The binder covers a patch of strands on a metal-binding protein from Paracoccaceae, along with the loops and short stretches of helix around it. This surface mixes hydrophobic side chains with polar and charged ones, and it leaves some backbone free for hydrogen bonding. Every structure and outcome here is a computed prediction, and none comes from a binding experiment.

Target sequence: MDEKVQDMTRVIICDTCAAAGEAPQGEAFAQALRQRVGEDVSVETTSCMNQCDTPISLALREEGKDIYLFHSVDPAQDLDDTLALIELYRGLQGGTIEDARPAGRLRHCLTARVPC

Starting binder sequence: SIPFQGEGAENPEEPLEVVREFDPENASFDPENKVIVMKPKGKKPFEIFTGYLNFAKSPEEIRQKVKIILDMAEKVLGDELS

Here is the predicted structure of the unmutated complex.
Amino acid sequence: MDEKVQDMTRVIICDTCAAAGEAPQGEAFAQALRQRVGEDVSVETTSCMNQCDTPISLALREEGKDIYLFHSVDPAQDLDDTLALIELYRGLQGGTIEDARPAGRLRHCLTARVPC
Amino acid sequence: SIPFQGEGAENPEEPLEVVREFDPENASFDPENKVIVMKPKGKKPFEIFTGYLNFAKSPEEIRQKVKIILDMAEKVLGDELS
Repeated sequence: MDEKVQDMTRVIICDTCAAAGEAPQGEAFAQALRQRVGEDVSVETTSCMNQCDTPISLALREEGKDIYLFHSVDPAQDLDDTLALIELYRGLQGGTIEDARPAGRLRHCLTARVPC
Repeated sequence: SIPFQGEGAENPEEPLEVVREFDPENASFDPENKVIVMKPKGKKPFEIFTGYLNFAKSPEEIRQKVKIILDMAEKVLGDELS
């Protein structure tokens, strides 16, 4: 019961930018993630003006944890790594990811970290 | 353990000069982690990975990337769960 008070993990995906010649893929990616994550993970989209150079941007946040912003997340190859990253973040006991190996390729896509 | 690893540049001069336009007093480079640290007045500090900024092909592209990071940070820091 008390563990349900833990704040929700939020995944925020930019849905307006795409590589040249491609349709934006953020909303479809968000839907694919929603179908595989648990009820304690919220997958949201936002309009990210001028983020067309390294699509797709993804952010992770949860109360009490660091905020992580990623670039170049690729729906065609990164679905499983993104799911692993989300589970790693959700399961953090502290506020910081100390071992990012489960995130696979996304370990190299970090844009910024905002310490909580 | 293996933390996140940016593909940091060893030469941060151009990215740091652009970041200082946004944070002239507190922007600094951490050479061990290859991050630029920003602490705009009245806001939380950020770590910006220089590897990300080095994808930019010009100072204008660096500026655009910094604006994107600041905008996302403001959205995420100011949001309430809906």

The binder is an 82-residue miniprotein. Its N-terminal loop sets F4 in a pocket lined by target Y68, F70, I97, A100, R107 and L110. Its third strand pairs with the backbone of target T111 and R113. Y52, in its second helix, leans on target H71 and T111, while its third helix reaches target N50, Q51, D53, I67 and L69.

Each mutant is made from the running best, initially this starting design, and compared with it. All mutations are on the binder.

## I68T and K75F

I68T and K75F together leave predicted binding level with the running best. In the third helix, the smaller threonine keeps contact with target Q51 but loses N50, while F75 rests against target T46, which the lysine only grazed. The loss and gain may offset each other. Neither mutation is kept.

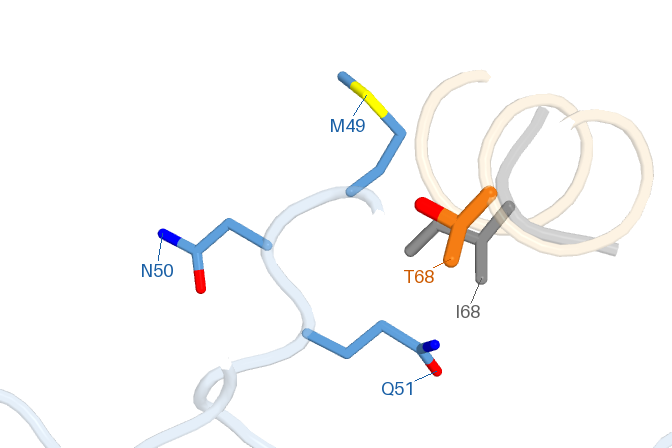
I68T beside target M49, N50 and Q51, with the old side chain in gray, the new one in orange and target residues in blue. Dashes in these pictures mark polar contacts in a single prediction; some don't hold up in repeat predictions, and the text doesn't count them.

## Y52R

If Y52R goes ahead, the running best is expected to remain the better binder. Arginine still lies against target H71 and T111 and adds a hydrogen bond to T54, but binder F49 loses contact with target A112. A flexible, charged chain may fill this site less well than a flat ring.

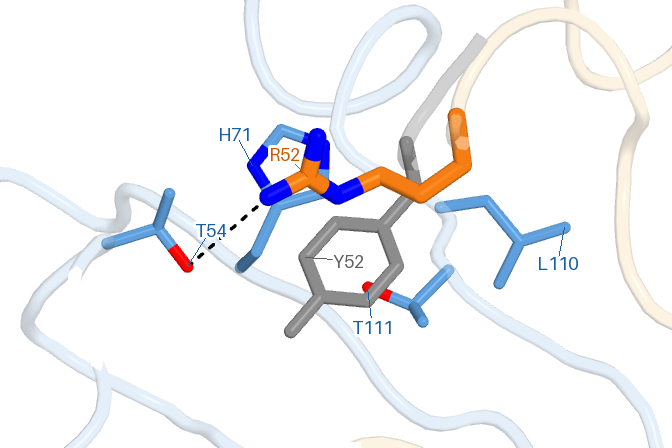
Y52R with target T54, H71, L110 and T111.

## F4V and F46S

The F4V and F46S mutant is predicted to bind far more weakly than the running best. Before, F4 filled the pocket around target Y68 and F70, and F46 covered target V114. The mutant cannot be placed reliably, so its contacts are unknown. Lost hydrophobic bulk is a plausible cause, though the blame cannot be assigned to either mutation.

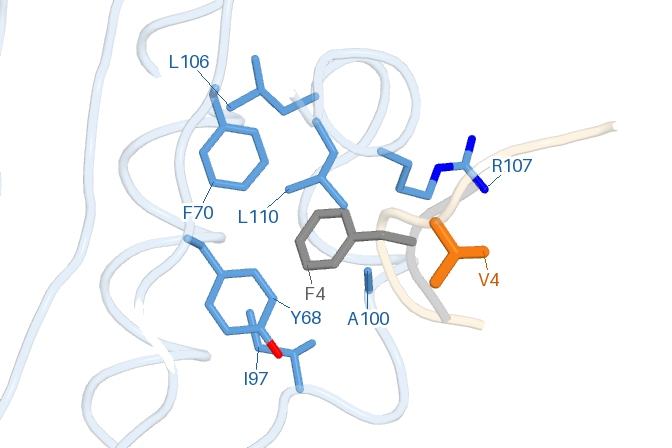
F4V among target Y68, F70, I97, A100, L106, R107 and L110.

## L81K

With L81K, modelled binding is flat against the running best. Neither leucine nor lysine holds a lasting contact with the target from this C-terminal loop. Binder Y52 gains a hydrogen bond to target Q51 without evident benefit, and the mutation is dropped.

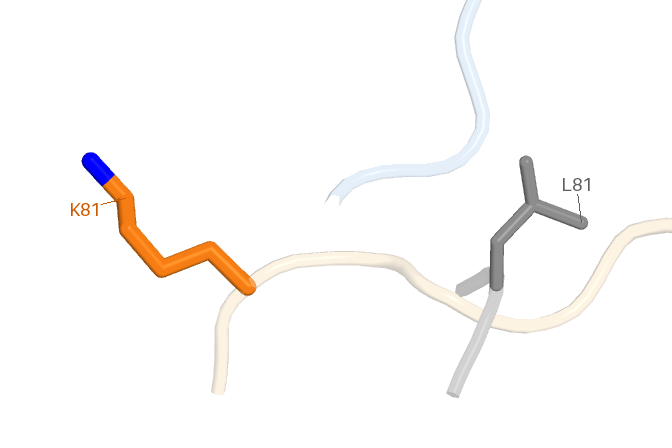
L81K with the old binder overlaid on the new pose and no target residue near enough to draw.

## Y52N

Making Y52N should leave the running best ahead in predicted binding. Asparagine stays against target H71 and T111 and forms a hydrogen bond to H71, but the salt bridge between binder K65 and target D53 disappears. The small amide probably cannot replace the ring's broad surface.

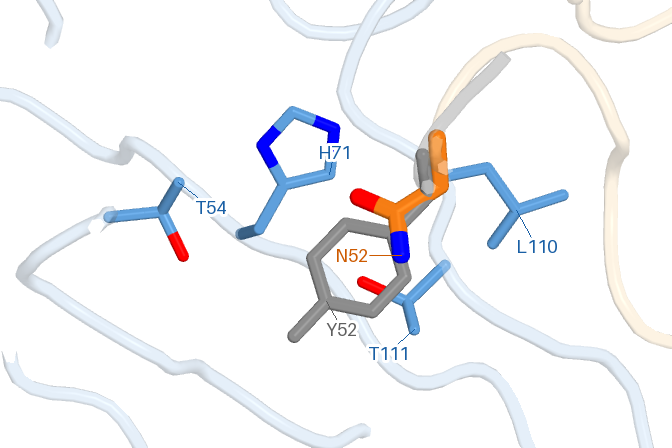
Y52N with target T54, H71, L110 and T111.

## Y52L

The Y52L mutant is expected to show weaker binding than the running best. Leucine keeps target H71 and trades T111 for T54. The third helix picks up contacts, while binder F49 loses target A112. Hydrophobicity alone seems insufficient at position 52.

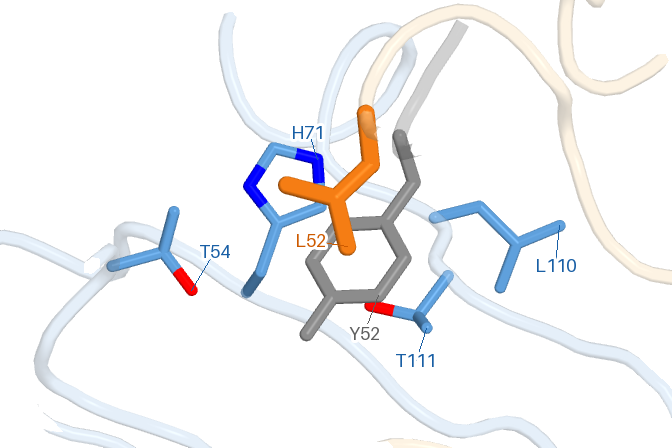
Y52L with target T54, H71, L110 and T111.

## S1H and I2L

S1H with I2L takes computed binding down from the running best. Histidine loses the serine's hydrogen bond to the backbone of target E98, while leucine preserves the isoleucine's contacts. Farther away, binder E47 gives up its backbone bond and salt bridge to target R113, which pass to binder F49 and E7, respectively. Either mutation could be responsible.

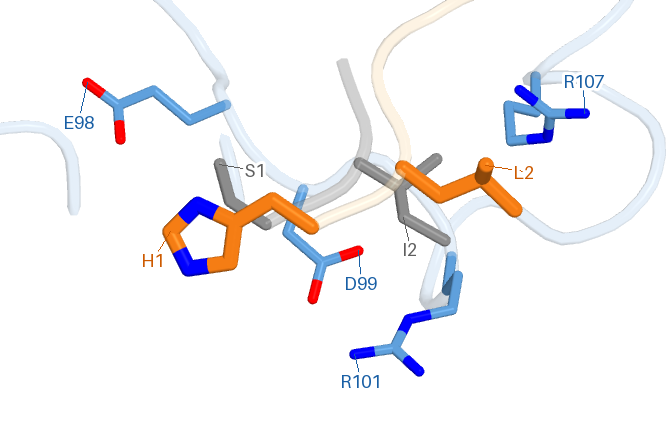
S1H and I2L near target E98, D99, R101 and R107.

## F46I

With F46I in place, the running best is predicted to be outperformed by a wide margin. Both side chains sit against target V114, but the branched isoleucine favors strand geometry and may seat the third strand better. Next door, binder E47 adds contact with target R113, and binder I2 gains a backbone hydrogen bond to target E98, although some other contacts fade. This mutant becomes the running best.

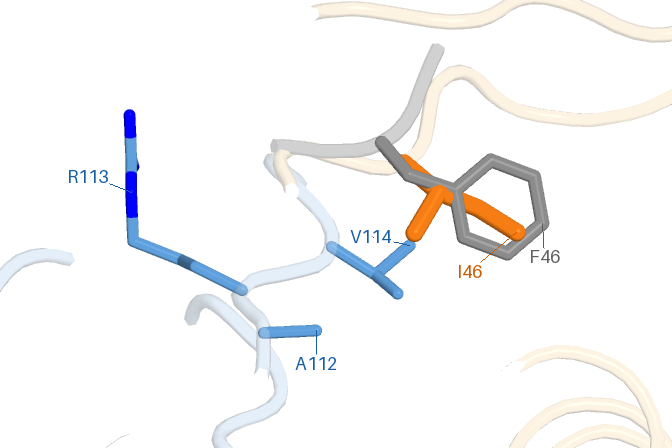
F46I against target A112, R113 and V114.

## I2N

The I2N mutant is expected to bind far more weakly than the running best. Isoleucine lay against target R101 while its backbone bonded to E98 and A100, and asparagine holds none of these contacts. The hydrophobic side chain may be what keeps this stretch of backbone in place.

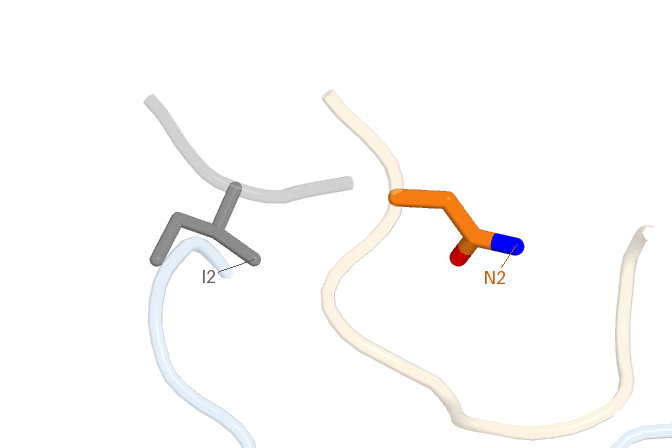
I2N with the old binder overlaid on the new pose and no target residue near enough to draw.

## L81W

L81W raises predicted binding above the running best. Leucine had no lasting contact, and tryptophan only brushes target V114, which hardly explains the gain. The effect may be indirect, since binder I46 now reaches target A112 and binder I2 regains target R107. L81W is carried forward with F46I.

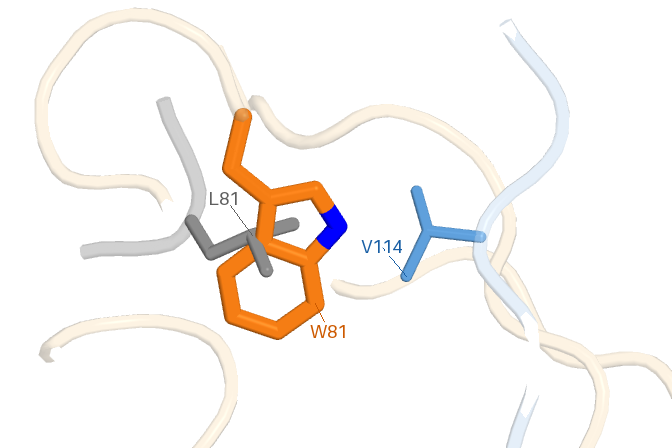
L81W near target V114, with the old binder overlaid on the new pose.

## Y52L in a new background

If Y52L is added to F46I and L81W, the running best is predicted to be much the better binder. Here tyrosine donates or accepts a hydrogen bond at target T54, which leucine cannot do. Contact with target H71 and T111 survives, but binder F55 loses H71. These losses may explain why the cost is greater than before.

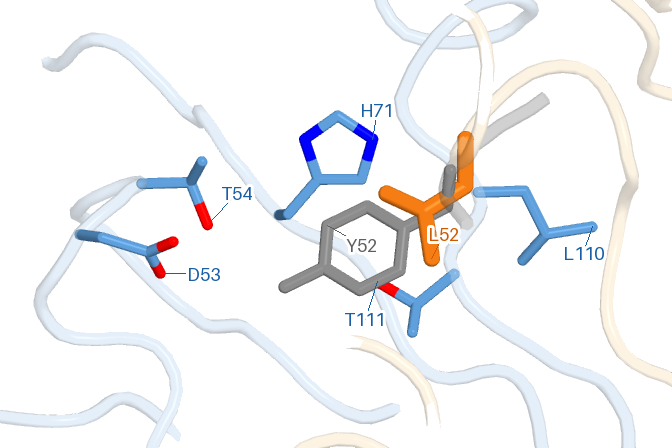
Y52L with target D53, T54, H71, L110 and T111.

## Q5D and D71E

The Q5D and D71E mutant shows weaker modelled binding than the running best. D5 keeps the backbone bond to target R107 but shifts its other contact to H108, where it forms a hydrogen bond. E71 just reaches target N50, whereas the aspartate had no stable partner. The contacts do not clearly explain the decline or single out either mutation.

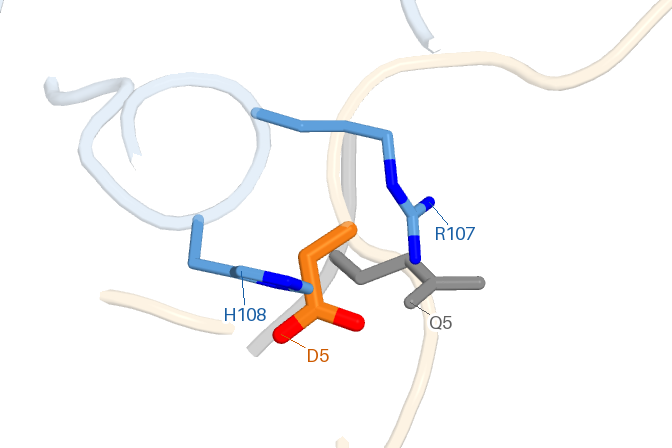
Q5D beside target R107 and H108.

## Y52S

Y52S lowers computed binding relative to the running best. Serine retains target T111 but loses H71 and the hydrogen bond to T54, and binder F55 also parts from H71. A hydroxyl apparently does little here without the ring that gives it reach.

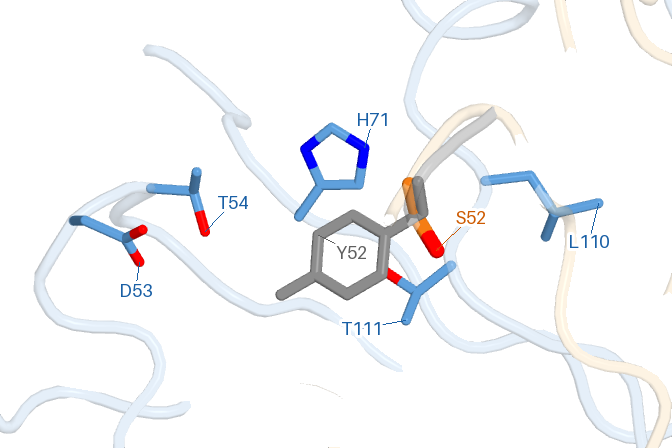
Y52S with target D53, T54, H71, L110 and T111.

## F49A and I68N

If F49A and I68N go in together, the mutant is expected to outperform the running best. Alanine keeps the backbone bond to target T111 and sits against both L110 and T111, suggesting that the ring is dispensable. N68 stays beside target N50 and adds a backbone hydrogen bond with Q51, in a polar loop that may suit an amide. The credit belongs to the pair, and both are kept.

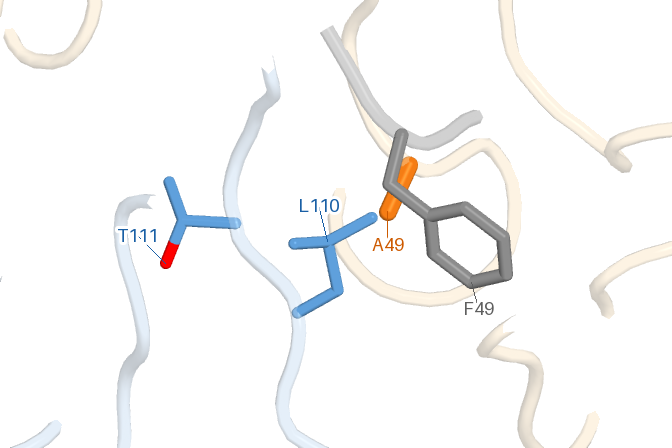
F49A beside target L110 and T111.

## D71H

The D71H mutant is predicted to bind on par with the running best. Histidine retains the aspartate's contact with target N50 and extends to M49. The extra surface seems to add little, so aspartate stays.

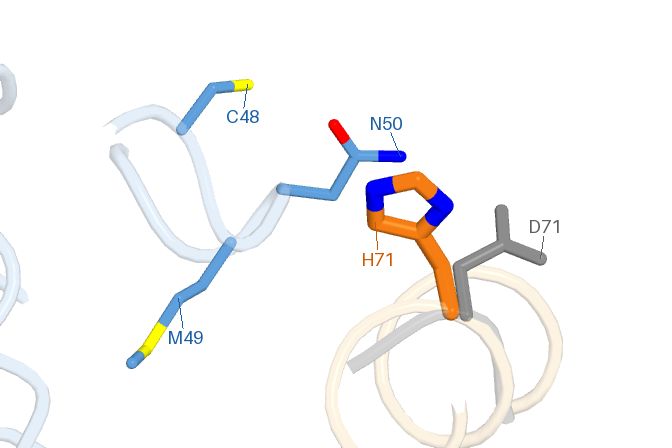
D71H near target C48, M49 and N50.

## L77P

L77P brings modelled binding below the running best. Leucine covered target I67 and V114, and proline exchanges that for a backbone hydrogen bond to R61. Proline may also distort the third helix, and binder Y52 loses its hydrogen bonds to target Q51 and T54.

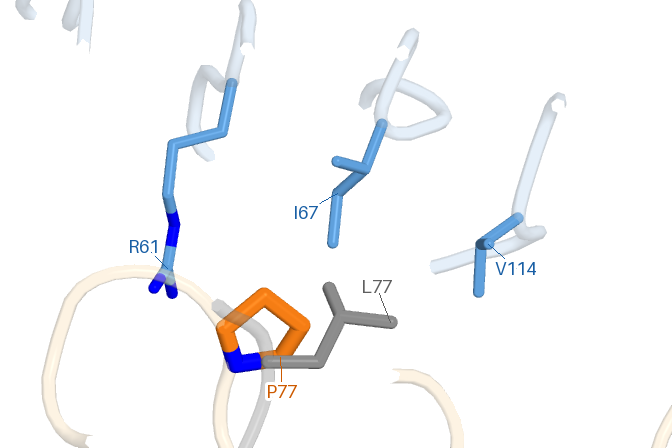
L77P with target R61, I67 and V114.

## I48M and E80D

With I48M and E80D, the running best is expected to be matched as a binder. Methionine, like isoleucine, only skims target T111 and A112, and the shorter acid at position 80 preserves the salt bridge to target R61. The chemistry changes little, and neither mutation is kept.

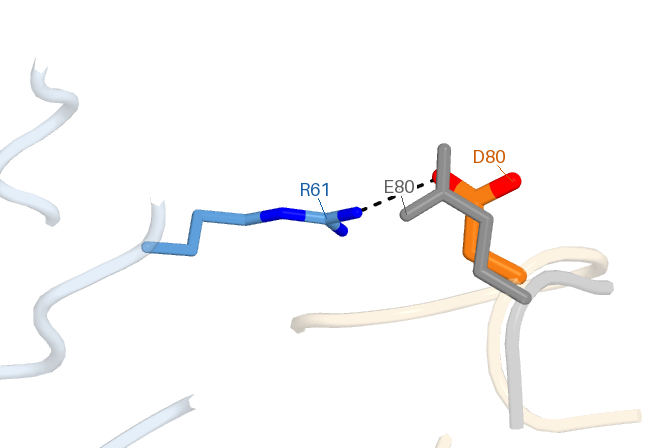
E80D beside target R61.

## F4I

The F4I mutant is predicted to show weaker binding than the running best. Isoleucine occupies the same pocket but no longer reaches target L85, and binder P3 and Q5 lose backbone hydrogen bonds to target R107 and H108, respectively. The larger ring probably fills the pocket better and steadies the surrounding loop.

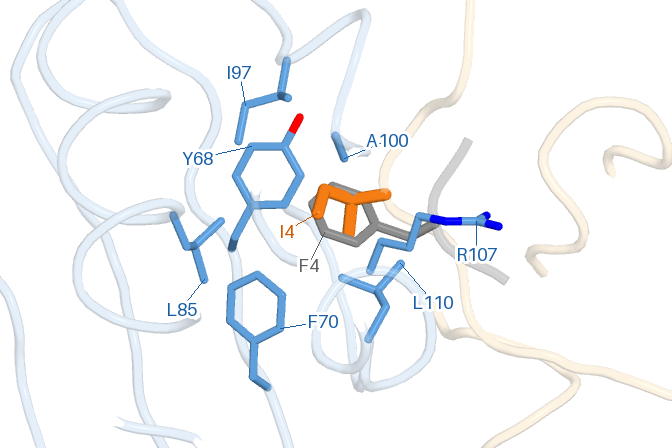
F4I among target Y68, F70, L85, I97, A100, R107 and L110.

## What this target wants

The best design overall carries F46I, F49A, I68N and L81W. It is predicted to bind far better than the start, and its interface is modelled with confidence.

Final binder sequence: SIPFQGEGAENPEEPLEVVREFDPENASFDPENKVIVMKPKGKKPIEIATGYLNFAKSPEEIRQKVKNILDMAEKVLGDEWS

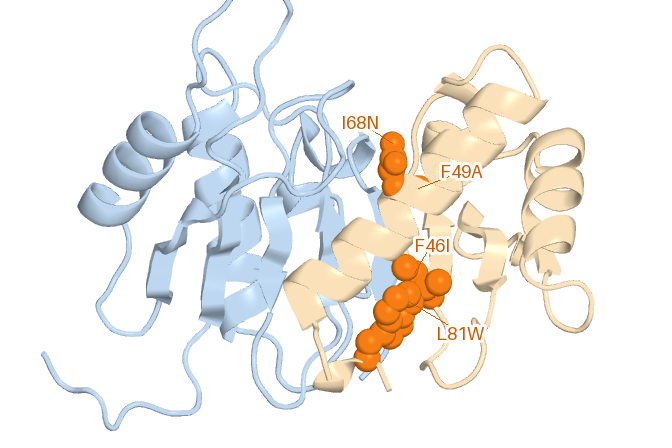
The whole final complex, with the target in pale blue, the binder in pale orange and side chains that differ from the start as orange spheres.

The predictions favor an N-terminal loop anchored by hydrophobic side chains: phenylalanine at position 4 for the pocket around target Y68, F70 and L85, and isoleucine at 2, where the backbone bonds to target E98 and A100. Along the third strand, they favor backbone pairing with target T111 and R113, with isoleucine at 46 against target V114. Binder E47 supplies a salt bridge to target R113, and alanine suffices at 49, at least alongside asparagine at 68.

In the helices, tyrosine is preferred at 52, apparently because it offers both a ring for target H71 and T111 and a hydroxyl for Q51 and T54. Leucine at 77 covers target I67 and V114. Beyond it, tryptophan at 81 improves predicted binding despite little direct contact.

The predictions argue against a smaller side chain at 4, asparagine at 2, proline at 77, and any of the replacements tried at 52. A new hydrogen bond alone is a poor guide, since several mutants gain one and still lose predicted binding.